# Minibinder mutations against an Alicyclobacillus KOW domain-containing protein

The binder covered a largely nonpolar surface of the target, a KOW domain-containing protein from Alicyclobacillus. The surface ran from a strand and its adjoining loop along a helical stretch that ended in acidic residues. The binder, 64 residues long, laid two helices against it.

Target sequence: MARHPDLPDIGSMVEVLRGRDKGLFGIVVGFDGNRFLLIADGDKRKAERPKKKNALHVRKLPYTASDVVEALKVDGKVTNARLRYAVRQFDEMRQGMTTVATEEGGARNG

Starting binder: HELTATEQFQILMPIWFKLAAIYKALKRELREHPERAREIKRALREVNRMLRFVMAEISRLMNQ

Predicted structure:
Amino acid sequence: MARHPDLPDIGSMVEVLRGRDKGLFGIVVGFDGNRFLLIADGDKRKAERPKKKNALHVRKLPYTASDVVEALKVDGKVTNARLRYAVRQFDEMRQGMTTVATEEGGARNG
Amino acid sequence: HELTATEQFQILMPIWFKLAAIYKALKRELREHPERAREIKRALREVNRMLRFVMAEISRLMNQ
């Protein structure tokens, strides 16, 4: 049965907007009905115990973790290591973007 | 016809990582080869210009 067309696809990165996990970046690994996503990051929310979140309480990011998509397609499951890698790559980019901006400003003035 | 936000992000993220790696390598070369400082700083300015462009585009896509 096809998923609701407005839900983020499997492998999409999302940011949790509400609740205990507010601010967490995670990956859609499944669905529970038409309104809920199953989200995991391989660390706080592991693959074997993904967190059910109302789709309205997350923000879809334009990043898709293709290795996770492939693992779920081929193996029917994904390891915590793959999830951690995808989330850490995204987070490393975000943090690195802040570091580069800080160094550039200092270098110009210094 | 027009690239989606996801398609644009999938193109930009690897570019950001490549530019960041080049930036880091140039910073290392500047530390290890101060006799080449003028050349290396010129390259750093160009890489920083490209990084600013890519980062602005990534930020725009993430805030849509």

All structures and outcomes here are computed predictions, and none has been checked by experiment. A script chose the mutations, applying each round to the best design so far, called the incumbent. Mutated residues always belong to the binder.

## Round 1: K27H

K27, on helix 1 of the binder, only grazed the target's E103. Provided K27H was present, the binder's predicted hold on the target loosened, so the starting design stayed. H27 made no consistent contact with the target. Histidine is shorter than lysine and mostly uncharged, so it probably gave up an attraction to the glutamate.

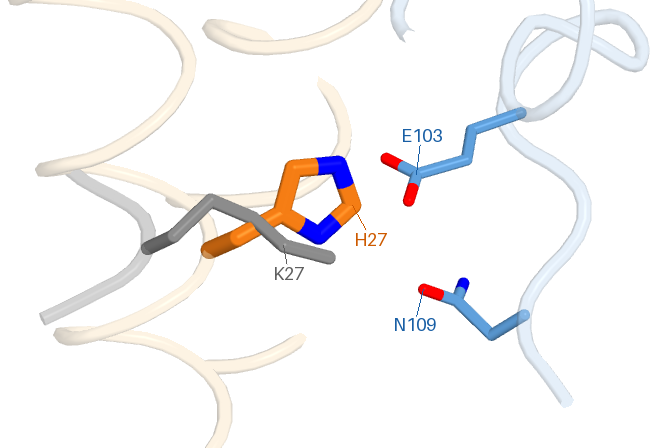
K27H near target E103 and N109, with the old side chain in gray, the new one in orange and target residues in blue. Only one of the repeated predictions is pictured each time, with dashes for its possible hydrogen bonds; a bond that most other predictions lack is treated as absent in the text.

## Round 2: M62K

M62, near the end of helix 2, lay against target P62, F90 and R94 and made a backbone hydrogen bond with target R59. In comparison to the incumbent, the binder carrying M62K showed a large loss of predicted affinity, and it was dropped. No reliable bound structure emerged. Lysine likely put a positive charge where a nonpolar group was needed, and close to the target's arginines as well.

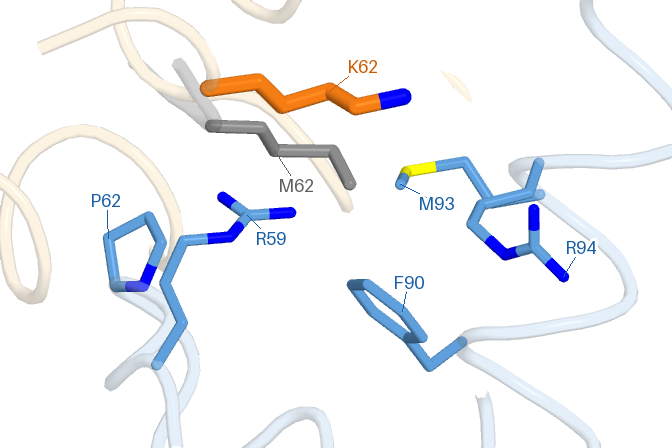
M62K, overlaid on the earlier design's pose, with target R59, P62, F90, M93 and R94.

## Round 3: M13V

M13, on helix 1, nestled among target Y63, Q89, F90 and M93. Once M13V was introduced, the modelled interaction weakened sharply, and the incumbent stood. The variant could not be placed on the target with any certainty. Valine is probably too short to fill this site, and its branching next to the backbone also suits a helix less well.

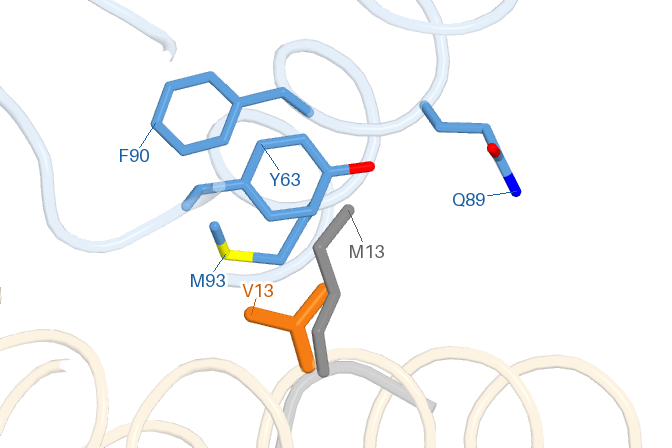
M13V with target Y63, Q89, F90 and M93.

## Round 4: Q10N and W16F

Both positions are on helix 1. Q10 hydrogen-bonded to the backbone of target T64, and W16 rested on target M93, G96 and M97. With the incumbent as the baseline, Q10N and W16F together raised predicted affinity, and this design became the incumbent.

The shorter N10 lost the hydrogen bond and only brushed target Y63 and T64, while F16 kept the tryptophan's partners. Elsewhere, binder Y23 and L51 came to rest on target V100, and binder K27 formed a salt bridge with target E103. The smaller ring may have let the helices settle closer, but the pairing left neither mutation with sole credit.

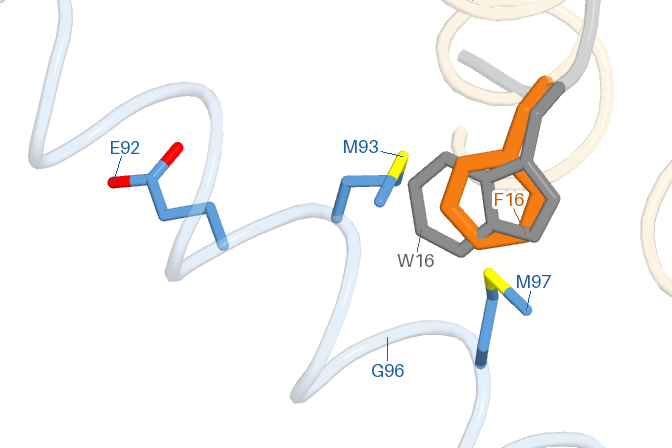
W16F with target E92, M93, G96 and M97.

## Round 5: F17W and I58V

F17, on helix 1, lay against target E92 and M93, and I58, on helix 2, against target M93 and M97. With F17W and I58V present, the predicted hold loosened greatly, and the pair was discarded. The model found no dependable binding arrangement. A larger ring could have crowded one side of target M93, or the shorter valine could have left a gap on the other; this round could not separate the two.

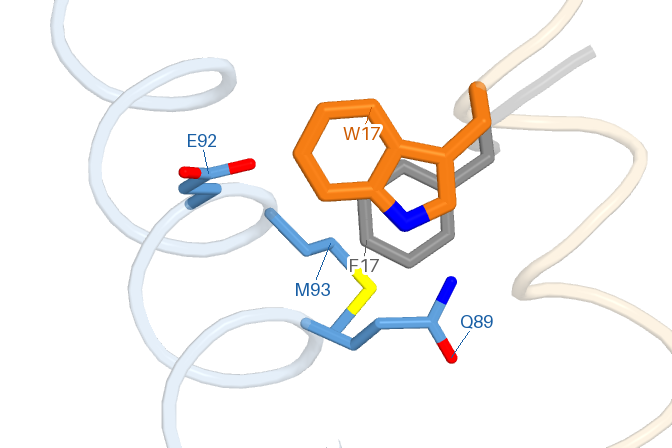
F17W with target Q89, E92 and M93.

## Round 6: T6M and F17T

T6, early in helix 1, touched target P62 and hydrogen-bonded to its backbone, while F17 still covered target E92 and M93. Compared with the incumbent, the binder carrying T6M and F17T showed a steep loss of computed affinity and was not kept. Its position on the target was uncertain. Methionine lacks threonine's hydroxyl, and threonine cannot cover the area of a phenyl ring, so either mutation might have been responsible.

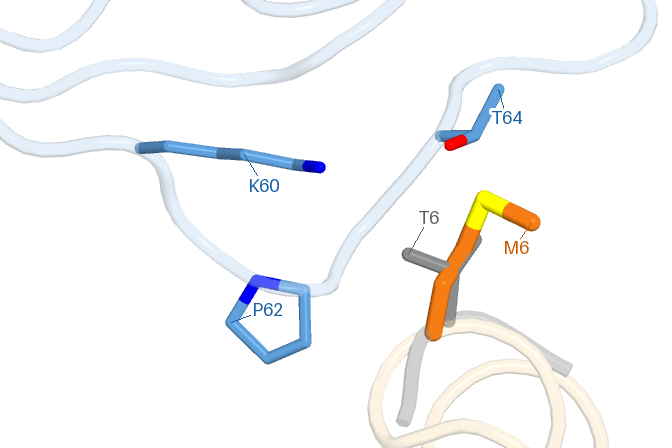
T6M with target K60, P62 and T64.

## Round 7: M55F

M55, on helix 2, fitted against target M97, V100 and A101. Once M55F was introduced, the predicted interaction became much weaker, and the incumbent stayed. No trustworthy complex was obtained. Both residues are hydrophobic, so shape was the likelier problem: methionine can bend into a narrow space where a rigid ring cannot.

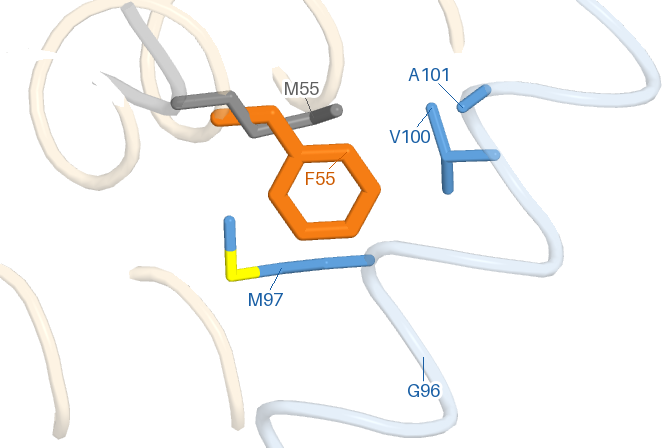
M55F with target G96, M97, V100 and A101.

## Round 8: T6V and F16L

T6 met target P62 through packing and a hydrogen bond to its backbone, and F16 lay across target M93, G96 and M97. Against the incumbent baseline, T6V and F16L lowered predicted affinity by a wide margin and were dropped. The model settled on no clear way of binding.

Valine resembles threonine in shape but has no hydroxyl. Leucine may cover the flat patch at target G96, which has no side chain, less well than a ring. Either loss, or both, could explain the result.

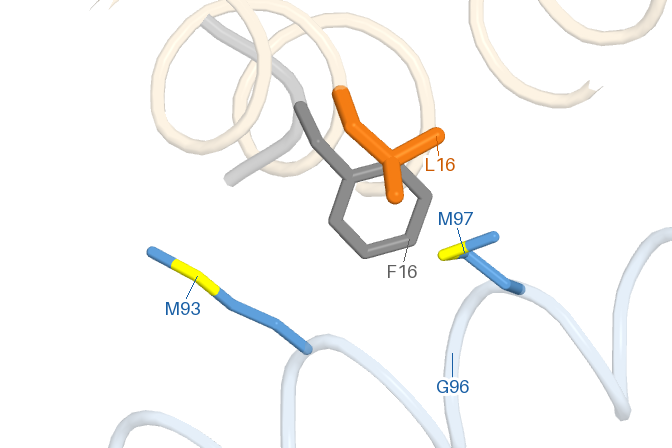
F16L with target M93, G96 and M97.

## Round 9: F9A

F9, on helix 1, sat among target P62, Y63, F90 and M93, spanning the loop and the helix. With F9A present, the binder's modelled hold loosened drastically, and the incumbent was retained. No convincing bound structure remained. Cutting the ring back to a methyl group probably emptied a central hydrophobic site.

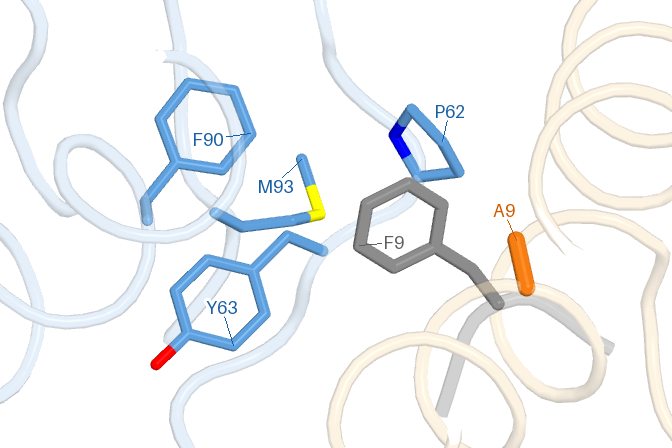
F9A, overlaid on the earlier design's pose, with target P62, Y63, F90 and M93.

## Round 10: A5E

A5, at the start of helix 1, made only glancing contact with target P62. In comparison to the incumbent, the binder carrying A5E showed essentially no change in predicted affinity, and the mutation was not adopted. E5 likewise skimmed the proline, suggesting an edge position where a charge could stay in water. Farther away, binder Y23 left target V100 and binder K27 lost its salt bridge with target E103, shifts that the local contacts did not explain.

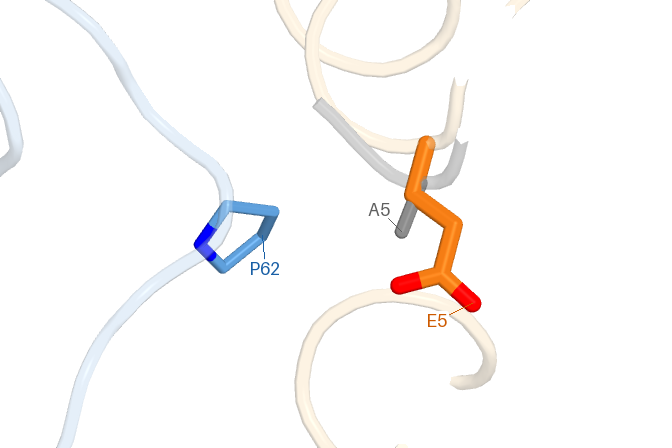
A5E with target P62.

## Round 11: N10V

N10 lightly touched Y63 and T64 in the target's loop. Once N10V was introduced, the computed interaction weakened severely, and the incumbent stood. The variant had no well-defined place on the target. So light a contact hardly accounted for so large a loss. Possibly valine's branched, nonpolar side chain suited neither the binder's helix nor the polar backbone of the loop.

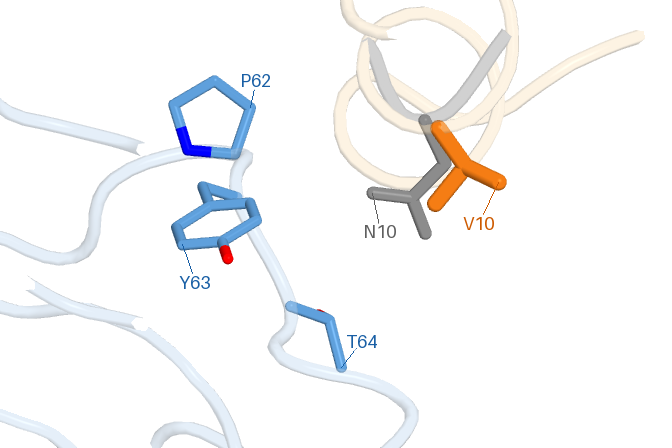
N10V, overlaid on the earlier design's pose, with target P62, Y63 and T64.

## Round 12: M55W

M55 still occupied the space by target M97, V100 and A101. With the incumbent as the baseline, M55W greatly lowered predicted affinity and was discarded. Again no reliable complex emerged. Together with M55F, this suggested that the site had too little room for an aromatic ring.

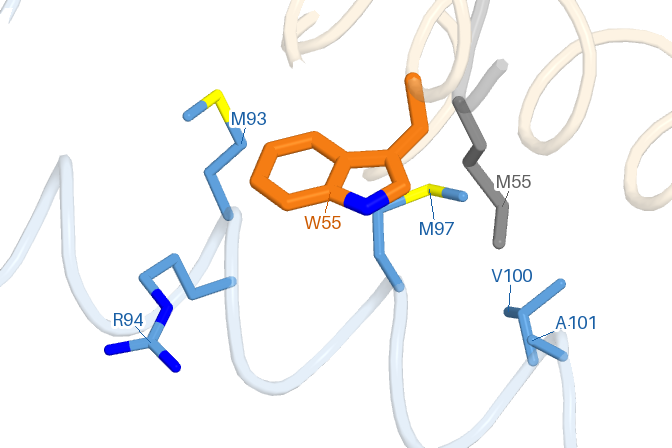
M55W with target M93, R94, M97, V100 and A101.

## Round 13: N10H

N10 remained at the fringe of target Y63 and T64. Provided N10H was present, the binder's predicted hold tightened, and this variant became the incumbent.

H10 lay against target Y63 and restored the hydrogen bond to the T64 backbone, although binder Y23 lost its contact with target V100. Histidine probably suited the loop by offering both a ring for the tyrosine and a polar nitrogen for the backbone. Glutamine had supplied only the bond, asparagine neither, and valine had no polar side-chain atom to offer.

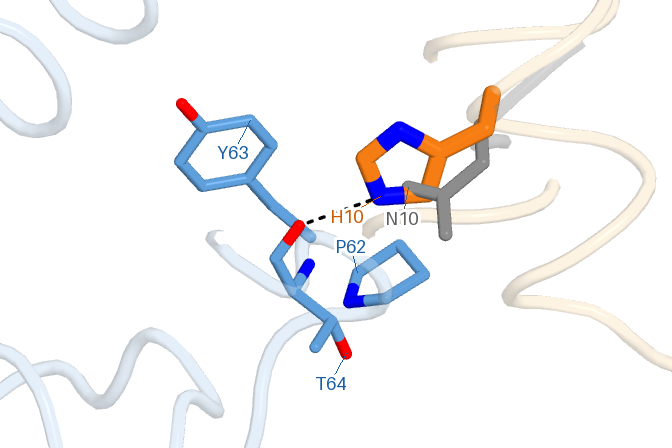
N10H with target P62, Y63 and T64.

## Round 14: M62L

Binder M62 rested on target P62 and F90, with its backbone hydrogen bond to target R59. Compared with the incumbent, the binder carrying M62L showed about the same predicted affinity, so methionine stayed. L62 preserved all of these contacts. Set beside M62K, this implied that the site needed a nonpolar side chain of about this size, though not methionine specifically.

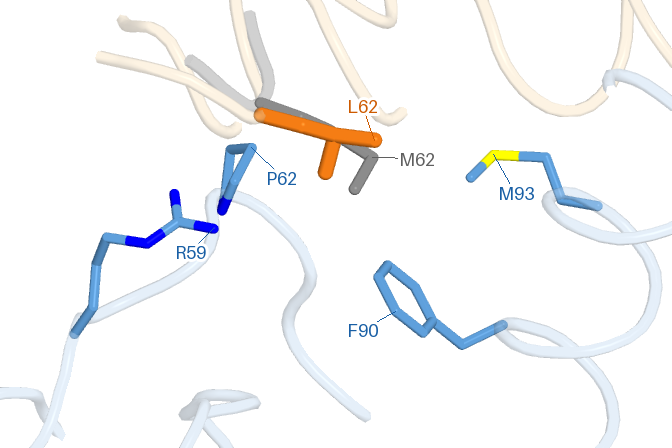
M62L with target R59, P62, F90 and M93.

## Round 15: Y23K and N48D

Y23, on helix 1, hydrogen-bonded to target E103, and N48, on helix 2, lay against target E104. Once Y23K and N48D were introduced, the modelled interaction persisted almost unaltered, and neither was carried forward.

K23 formed a salt bridge with target E103, and binder F16 gained contact with target V100, but D48 put a negative charge beside target E104. Attraction and repulsion may have cancelled, though it was also possible that neither mutation mattered much.

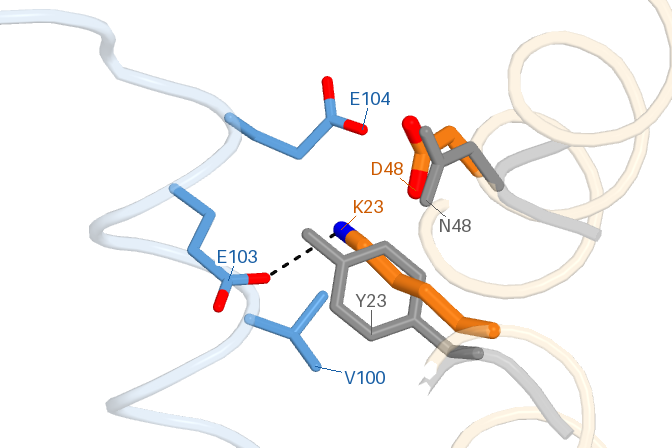
Y23K and N48D with target V100, E103 and E104.

## Round 16: Y23R

The incumbent's Y23 still made its hydrogen bond to target E103. Against that baseline, Y23R raised predicted affinity, and the mutation was kept.

R23 formed salt bridges with target E103 and E104 and also lay along target V100 and E103. Arginine's length and broad charged tip probably let it engage neighboring glutamates while covering the valine. Lysine had reached only E103, though the accompanying N48D clouded that comparison.

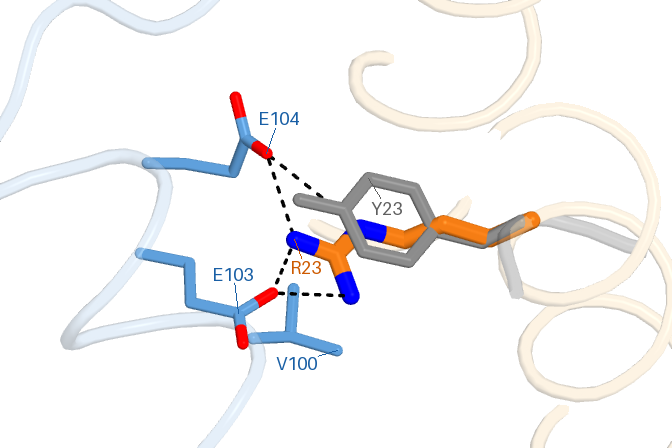
Y23R with target V100, E103 and E104.

## The final design

The best design overall came from round 16 and differed from the start by Q10H, W16F and Y23R. It was predicted to bind far better than the starting design, with a confidently modelled interface.

Final binder: HELTATEQFHILMPIFFKLAAIRKALKRELREHPERAREIKRALREVNRMLRFVMAEISRLMNQ

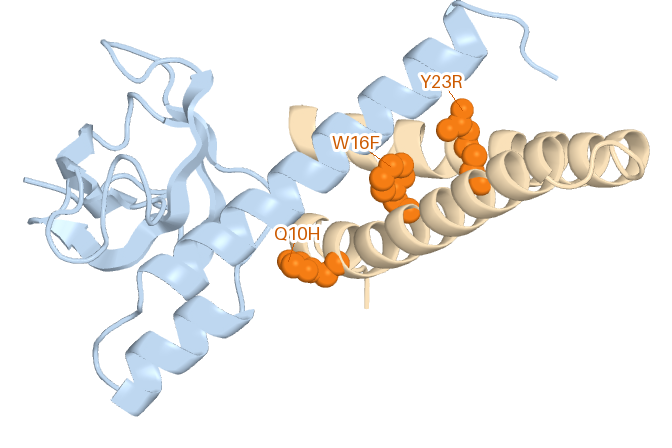
The whole final complex, with the target in pale blue, the binder in pale orange and the side chains that differ from the start as orange spheres.

## What the predictions favored

The predictions favored a closely fitted hydrophobic core over target P62, Y63, F90, M93 and M97. On the binder, that meant a ring at position 9, a long nonpolar side chain at 13, a flexible methionine at 55, and methionine or leucine at 62. F16, F17 and I58 completed the core, and T6 met the loop, but these four were only mutated in pairs, so their individual needs remained uncertain.

The edges called for polar chemistry. At the target's loop, histidine at binder position 10 combined packing on Y63 with a hydrogen bond to the T64 backbone. At the acidic end, binder R23 and K27 supplied long, positive side chains for target E103 and E104, with neutral N48 alongside. Binder position 5 tolerated a negative charge.

The predictions argued against shrinking positions 9 or 13, aromatic rings at 55, lysine at 62, valine at 10 and histidine at 27. An acid at 48, facing target E104, looked unpromising on chemical grounds, although it was never tried alone.